# Reshaping a minibinder against a TetR-like domain

The target is a TetR-like C-terminal domain-containing protein from Streptococcus agalactiae, and the sequence used may be just one domain of it.

Target sequence: LYEEVILKEMLSYMYTNKEIIKSFVCFFPNIYNIIKDYIKGMIIHSDIPDLEKQLETAYQIPYSFALDIYISTIESIILNWIDNDFTEEPEEIAKYITSVVRI

Its site is mostly helical, with a hydrophobic stretch including I20, F24, F27, F28, I34, Y38 and M42, and polar residues such as E9, N17, N30, H45 and D47. The 76-residue binder met it with two helices.

Starting binder: QKEKEKRKKYLLYFYNFAESIREDAIEQIIEVGEKLEEGDDDDDEELEEKLEIAKEAVEVAEDKKDETIELLKELN

Predicted starting complex, target first:
Amino acid sequence: LYEEVILKEMLSYMYTNKEIIKSFVCFFPNIYNIIKDYIKGMIIHSDIPDLEKQLETAYQIPYSFALDIYISTIESIILNWIDNDFTEEPEEIAKYITSVVRI
Amino acid sequence: QKEKEKRKKYLLYFYNFAESIREDAIEQIIEVGEKLEEGDDDDDEELEEKLEIAKEAVEVAEDKKDETIELLKELN
């Protein structure tokens, strides 16, 4: 799936550097904004076919709202992964994201 | 080929992500360093820990940026 391929690179970076990310999150909450911006950039500039129409069809609301929900859901899964000490492998998290946000 | 172009795009986004972390960490070094120089803060131990984490984050981010540039060179 398109999301799984796109997200694997991002998730692998975070996993490789998990020790510093866990420490940074504890003291510097701006990391959440950096993660959200990265997710948004990856999705908006991805090769997902006709992203705007897919999101509007899947969520039945205007693109700006649908995109925000899509990105926020992905972020929520990633934040839970960080909070659970990166227990799952990146590939597993990518599958969770794909299972929850189908477009 | 198209696969190479996709990998270049993703590596550039990794580079930007690492740069954003580096910039934020440098800002934290400055802010925390200023608080430590004030000399009257009861939480100096926490501030010193924050400073060390921020310094390490700069180093990790710089290493990842360098690694990403090397991967981009290999794709050319």

All structures and binding outcomes here were computed, and none was measured. Each round made substitutions in the reference, the best binder so far.

## Round 1: K9->E, Y13->H, A54->E

Binder K9 paired with target D47, Y13 lay against target G41, M42 and H45, and A54 touched target F28. Predicted binding was greatly reduced, and no reliable pose emerged. Placing acids beside an aspartate and an aromatic ring was plausibly costly.

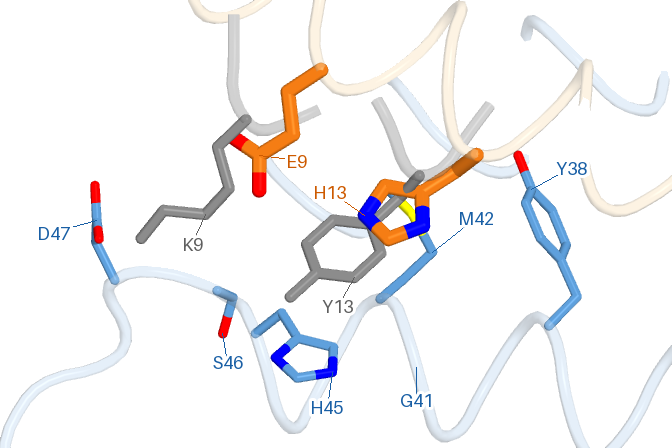
Binder Y13->H and K9->E near target M42, H45 and D47, with old side chains gray, new ones orange and target residues blue. Throughout, dashed lines are the polar contacts of just the one model drawn; the description keeps to bonds found in a majority of the models.

## Round 2: F14->Q, I53->V

On the first helix, F14 touched target E9, M10, Y13 and Y38; on the second, I53 touched target S23, F24, F27 and F28. Predicted binding improved, and this became the reference. Q14 hydrogen-bonded to target E9 and, through its backbone, to target Y13, while V53 kept all but the F24 contact. An amide may suit the neighboring acid better than a ring does.

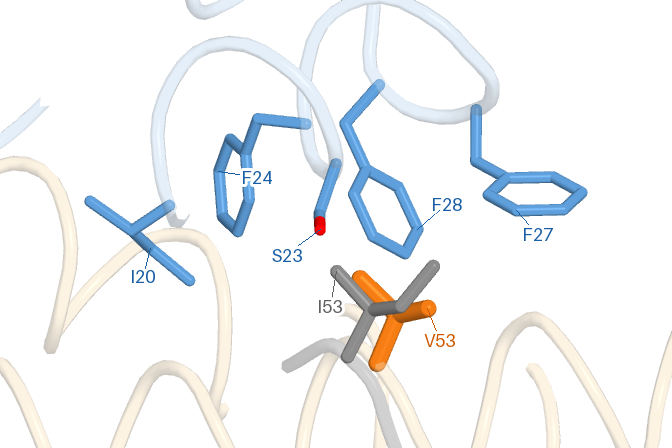
Binder I53->V beside target S23, F24, F27 and F28.

## Round 3: R7->K, I21->M, A57->P

Binder R7 formed a salt bridge with target E9, I21 touched target F24, I31 and I34, and A57 met target I20 and F24. The variant was a poorer predicted binder. M21 and P57 kept their partners, but K7 held no lasting contact. The lost bridge, or proline straining the second helix, could explain this.

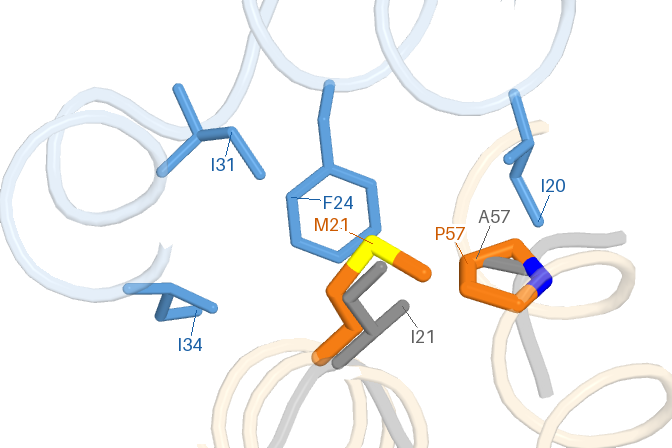
Binder I21->M and A57->P near target I20, F24, I31 and I34.

## Round 4: K6->R, Y10->N, K64->D

Binder K6 grazed target D47, Y10 rested on target E9 and M42, and K64 brushed target Y13, T16 and N17. Predicted binding was essentially unchanged, so the reference stood. R6 and N10 both bonded to target E9, and D64 to target Y13. Q14 lost its own bond to E9, perhaps offsetting the gains.

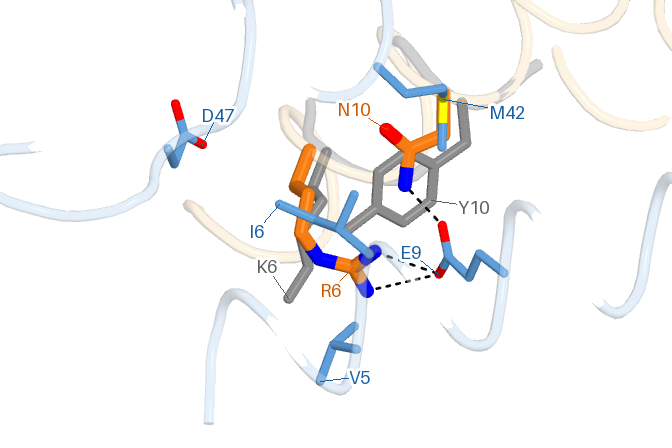
Binder Y10->N and K6->R near target E9, M42 and D47.

## Round 5: A25->S, E49->L, A57->E

Both binder alanines touched target F24, A57 also met target I20, and E49 lay on target F27. The result was far inferior by the score. S25 scarcely reached F24, L49 stayed on F27, and E57 hydrogen-bonded to target S23. That bond may not have repaid the cost of putting charge against hydrophobic residues.

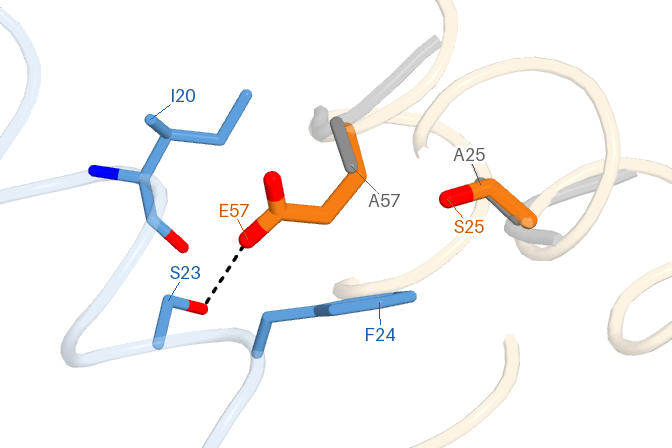
Binder A57->E and A25->S near target I20, S23 and F24.

## Round 6: K9->G, Q14->S, D24->E

Binder K9 paired with target D47, Q14 bonded to target E9 and Y13, and D24 to target N30. Together the substitutions were predicted to destabilize the complex severely. E24 kept its bond, but G9 and S14 lost their polar links, probably because neither had the reach.

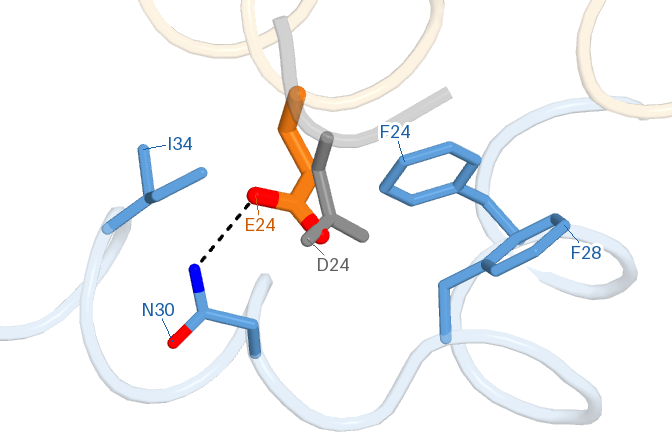
Binder D24->E near target F24, N30 and I34.

## Round 7: Q14->M, S20->V

Binder Q14 hydrogen-bonded to target E9 and Y13, and S20 sat against target I34. Predicted binding fell sharply. M14 and V20 touched those same residues, but the hydrogen bonds were gone and binder Y10 slipped off target E9 and M42. Methionine has roughly glutamine's length, so the missing amide may have mattered.

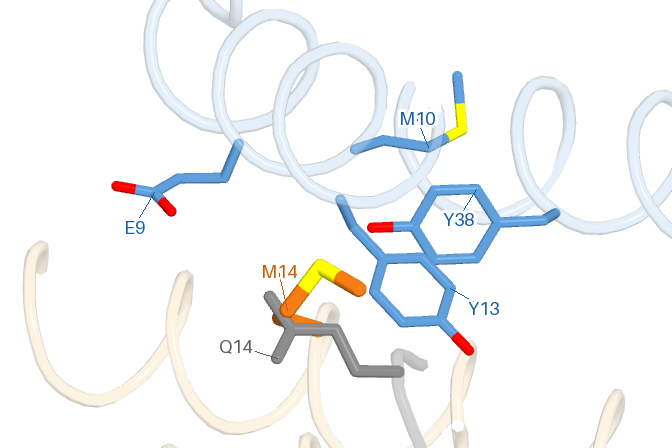
Binder Q14->M near target E9, M10, Y13 and Y38.

## Round 8: Q14->V, S20->I, Q28->I

Along the first helix, Q14 bonded to target E9 and Y13, S20 met target I34, and Q28 met target F28. This was a much poorer predicted binder, with no dependable pose. Valine cannot replace the amide's hydrogen bonding, and a branched residue at position 20 may have crowded I34.

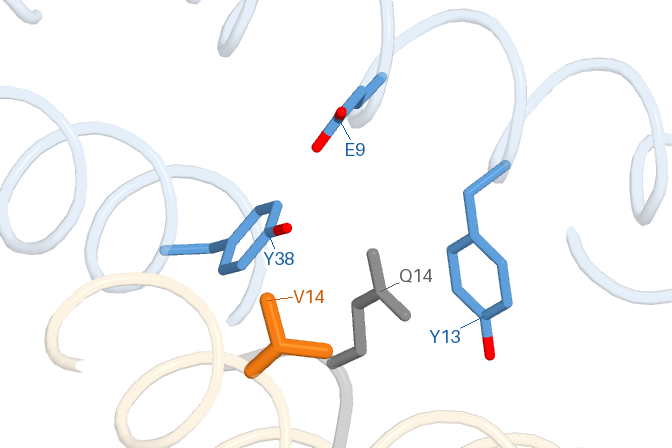
Binder Q14->V near target E9, Y13 and Y38.

## Round 9: E49->L, A57->Y, K64->R

On the second helix, E49 touched target F27, A57 touched target I20 and F24, and K64 grazed target Y13, T16 and N17. The set was predicted to be very harmful. Y57 hydrogen-bonded to target S23 and the F24 backbone, and R64 to target N17. However, binder A25 lost F24 and V53 lost S23, suggesting that the large ring displaced its neighbors.

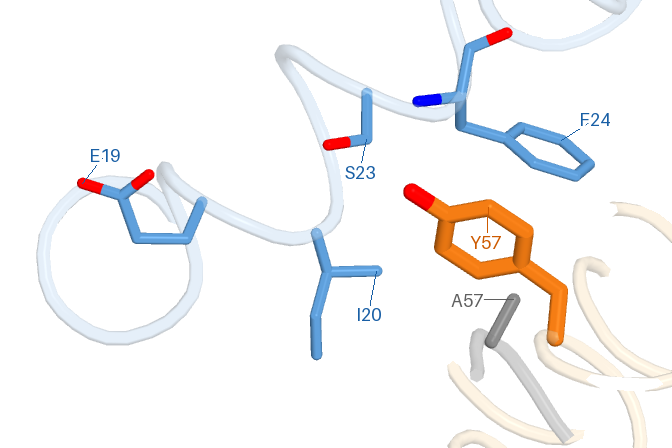
Binder A57->Y near target I20, S23 and F24.

## Round 10: F17->E, Q28->E

Binder F17 nestled among target Y13, I21, I34, I35 and Y38, while Q28 touched target F28. Predicted binding dropped steeply, and the pose became uncertain. Burying a carboxylate in the ring's largely hydrophobic pocket was the likeliest cause, though it was not tested alone.

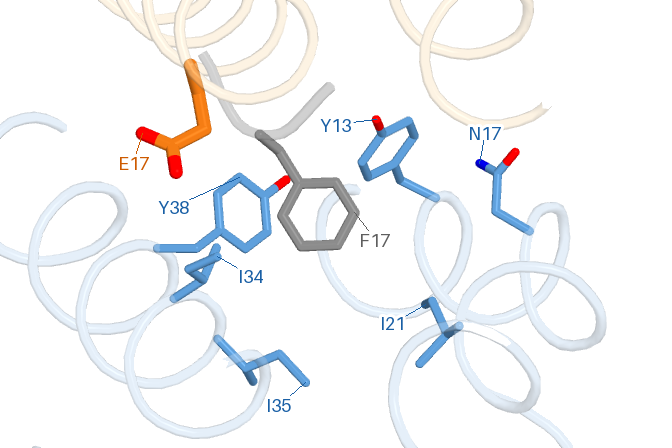
Binder F17->E among target Y13, I21, I34, I35 and Y38.

## Round 11: A25->V, K50->F

Binder A25 touched target F24, and K50 lay along target F27 and F28. By the score, the pair was far inferior, and it gave no trustworthy pose. Both side chains grew bulkier, so crowding among the target's phenylalanines is one possible reason.

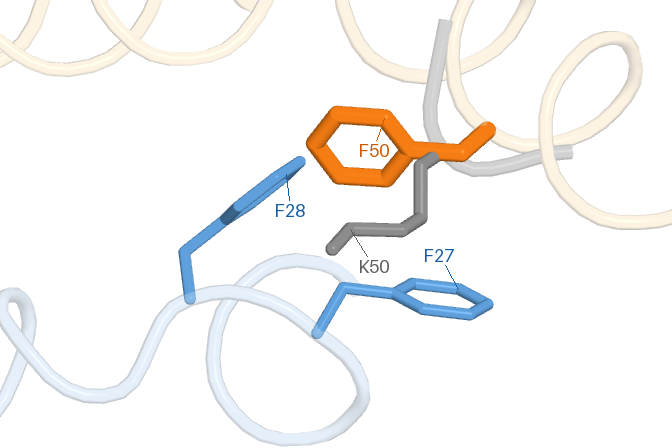
Binder K50->F near target F27 and F28, with the variant superimposed on the earlier design's pose.

## Round 12: Y10->I, Y13->L, F17->A

These binder rings lined the first helix: Y10 on target E9 and M42, Y13 on target Y38, G41, M42 and H45, and F17 in its pocket. Replacing them was predicted to destabilize the complex greatly. I10 kept M42 and L13 lost H45, while A17 only skimmed target I34 and Y38. Emptying the pocket probably hurt, and binder R7 and Q14 also lost their bonds to E9.

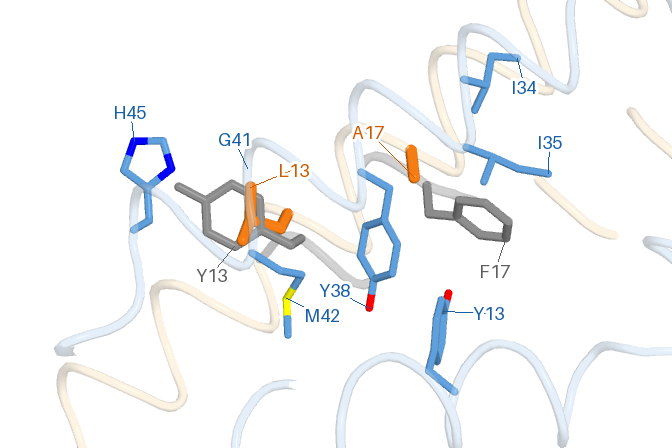
Binder Y13->L and F17->A near target I34, Y38, M42 and H45.

## Round 13: R7->K, A25->F

Binder R7 paired with target E9, and A25 touched target F24. Predicted binding was much reduced. K7 again failed to hold E9, and F25 lay on target F28 instead of F24. Hydrogen bonds to target E9 and H45 also vanished, as though the new ring had shifted the first helix.

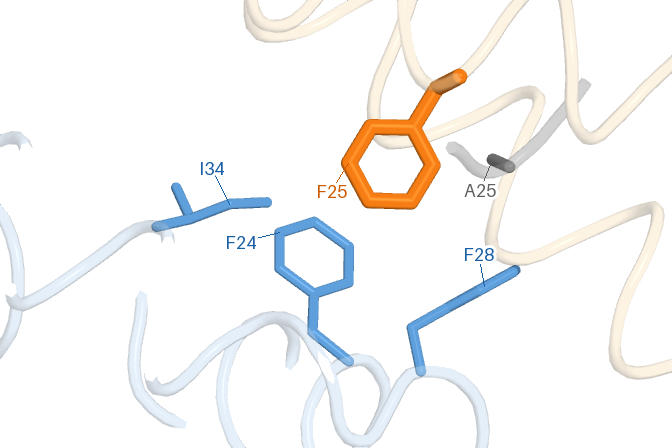
Binder A25->F near target F24, F28 and I34.

## Round 14: Y13->I, D24->E, E67->K

Binder Y13 covered target Y38, G41, M42 and H45, hydrogen-bonding to the last; D24 bonded to target N30, and E67 had no steady partner. This design was superior by the score and became the reference. I13 retained the packing without the hydrogen bond, E24 held N30, and K67 stayed free. Binder K64 gained a bond to the target T16 backbone. The tyrosine hydroxyl thus seemed dispensable, though no single substitution could be credited.

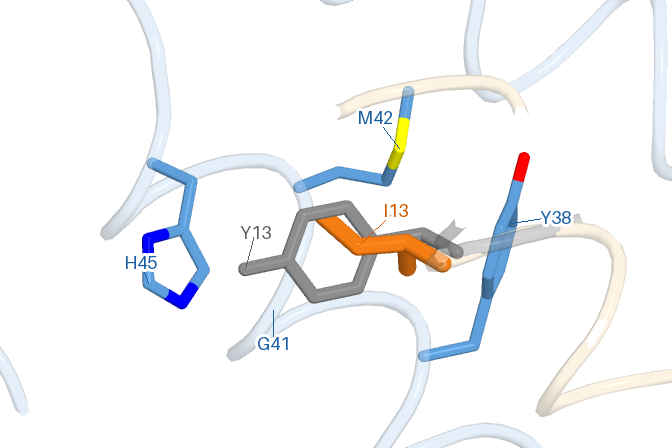
Binder Y13->I against target Y38, G41, M42 and H45.

## Round 15: E46->L, A61->K

On the second helix, E46 grazed target F27 and A61 had no lasting contact. The pair was predicted to be harmful. L46 settled on F27, while K61 bonded to target N17 and touched I20. Binder K64 lost its bonds to target T16, so the neighboring lysines may have competed.

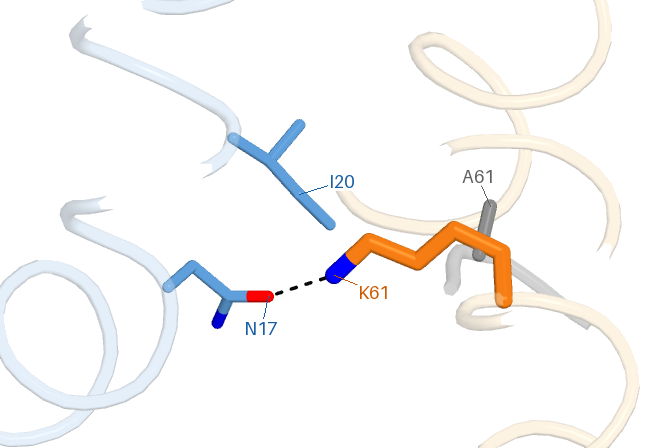
Binder A61->K near target N17 and I20.

## Round 16: Q28->N, V60->L, K64->D

Binder Q28 touched target F28, V60 brushed target I20, and K64 bonded to target T16. Predicted binding was greatly reduced. N28 kept F28, L60 pressed on I20, D64 bonded to target Y13 instead, and binder Q14 released target E9. Similar changes at 64 and 14 were tolerated in round 4, so these contacts do not readily explain the fall.

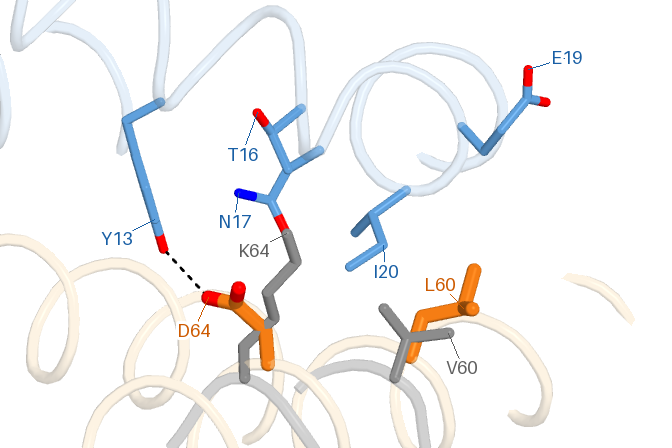
Binder K64->D and V60->L near target Y13, T16, N17 and I20.

## Round 17: K9->R, Y10->I, A18->L

In this reference, binder K9 only grazed target H45, Y10 touched target I6, E9 and M42, and A18 brushed target Y13. The variant was a better predicted binder and was carried forward. R9 restored the salt bridge to target D47 and the hydrogen bond to the H45 backbone, I10 kept E9 and M42, and L18 made only glancing contact. Arginine's reach plausibly helped, although it was not isolated.

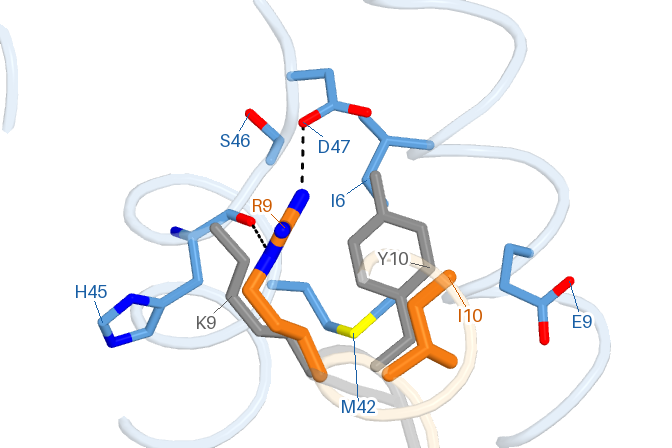
Binder Y10->I and K9->R near target E9, M42, H45 and D47.

## Round 18: L18->N, Q28->N, E46->L

Binder L18 skimmed target Y13 and N17, Q28 touched target F28, and E46 had no steady partner. Predicted binding declined. N18 bonded to target Y13, N28 kept F28, and L46 reached target F27. Lost contacts may have outweighed these, since binder F17 left target I21, binder I21 left target I20, and K64 released target N17.

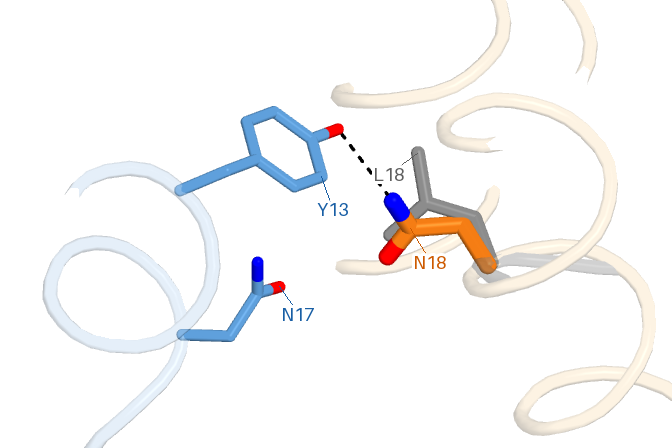
Binder L18->N near target Y13 and N17.

## Round 19: K6->R, I21->L, V53->T

Binder K6 brushed target V5 and D47, I21 touched target I20 and F24, and V53 touched target S23, F27 and F28. The set was predicted to be harmless but no help, and the reference stood. R6 paired with target E9, L21 added target I34, and T53 lost S23. As in round 4, Q14 lost its bond to E9, hinting at competition for that acid.

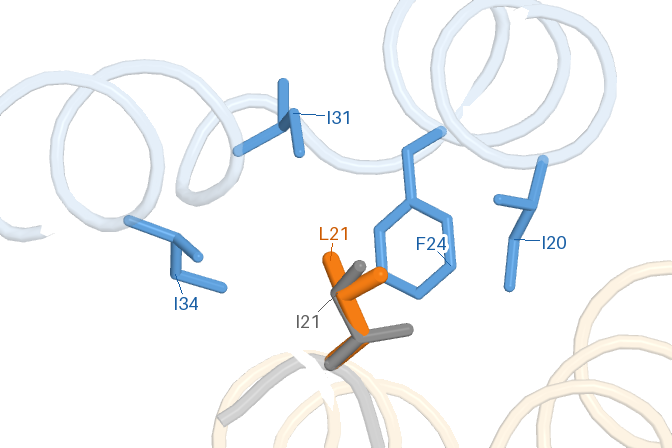
Binder I21->L near target I20, F24, I31 and I34.

## The resulting design

The best design came from round 17 and carried K9->R, Y10->I, Y13->I, F14->Q, A18->L, D24->E, I53->V and E67->K. It was a far better predicted binder than the start, with a confidently modelled interface.

Final binder: QKEKEKRKRILLIQYNFLESIREEAIEQIIEVGEKLEEGDDDDDEELEEKLEVAKEAVEVAEDKKDKTIELLKELN

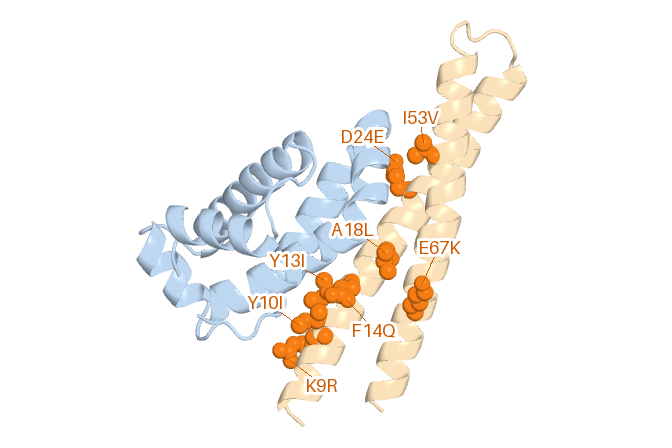
The final complex, with the target pale blue, the binder pale orange and side chains changed from the start as orange spheres.

## What this target wants

Because substitutions came in groups, these preferences are inferences. The predictions favored long polar side chains on the binder's first helix: R7 and Q14 for target E9, R9 for target D47 and H45, and an acid at 24 for target N30.

They also favored a closely fitted hydrophobic center. Binder F17 filled the pocket formed by target Y13, I21, I34 and Y38, I10 and I13 covered target M42, and isoleucine or leucine at 21 met target I20 and F24. On the second helix, K50, V53 and A54 lay against the target's F27 and F28 patch, while K64 reached target N17.

The predictions favored keeping binder positions 20, 25, 54 and 57 small. They argued against an acid at 9, 17, 54 or 57, lysine at 7, and losing the ring at 17 or the amide at 14. Extra contacts were often no gain, especially when established ones disappeared alongside them.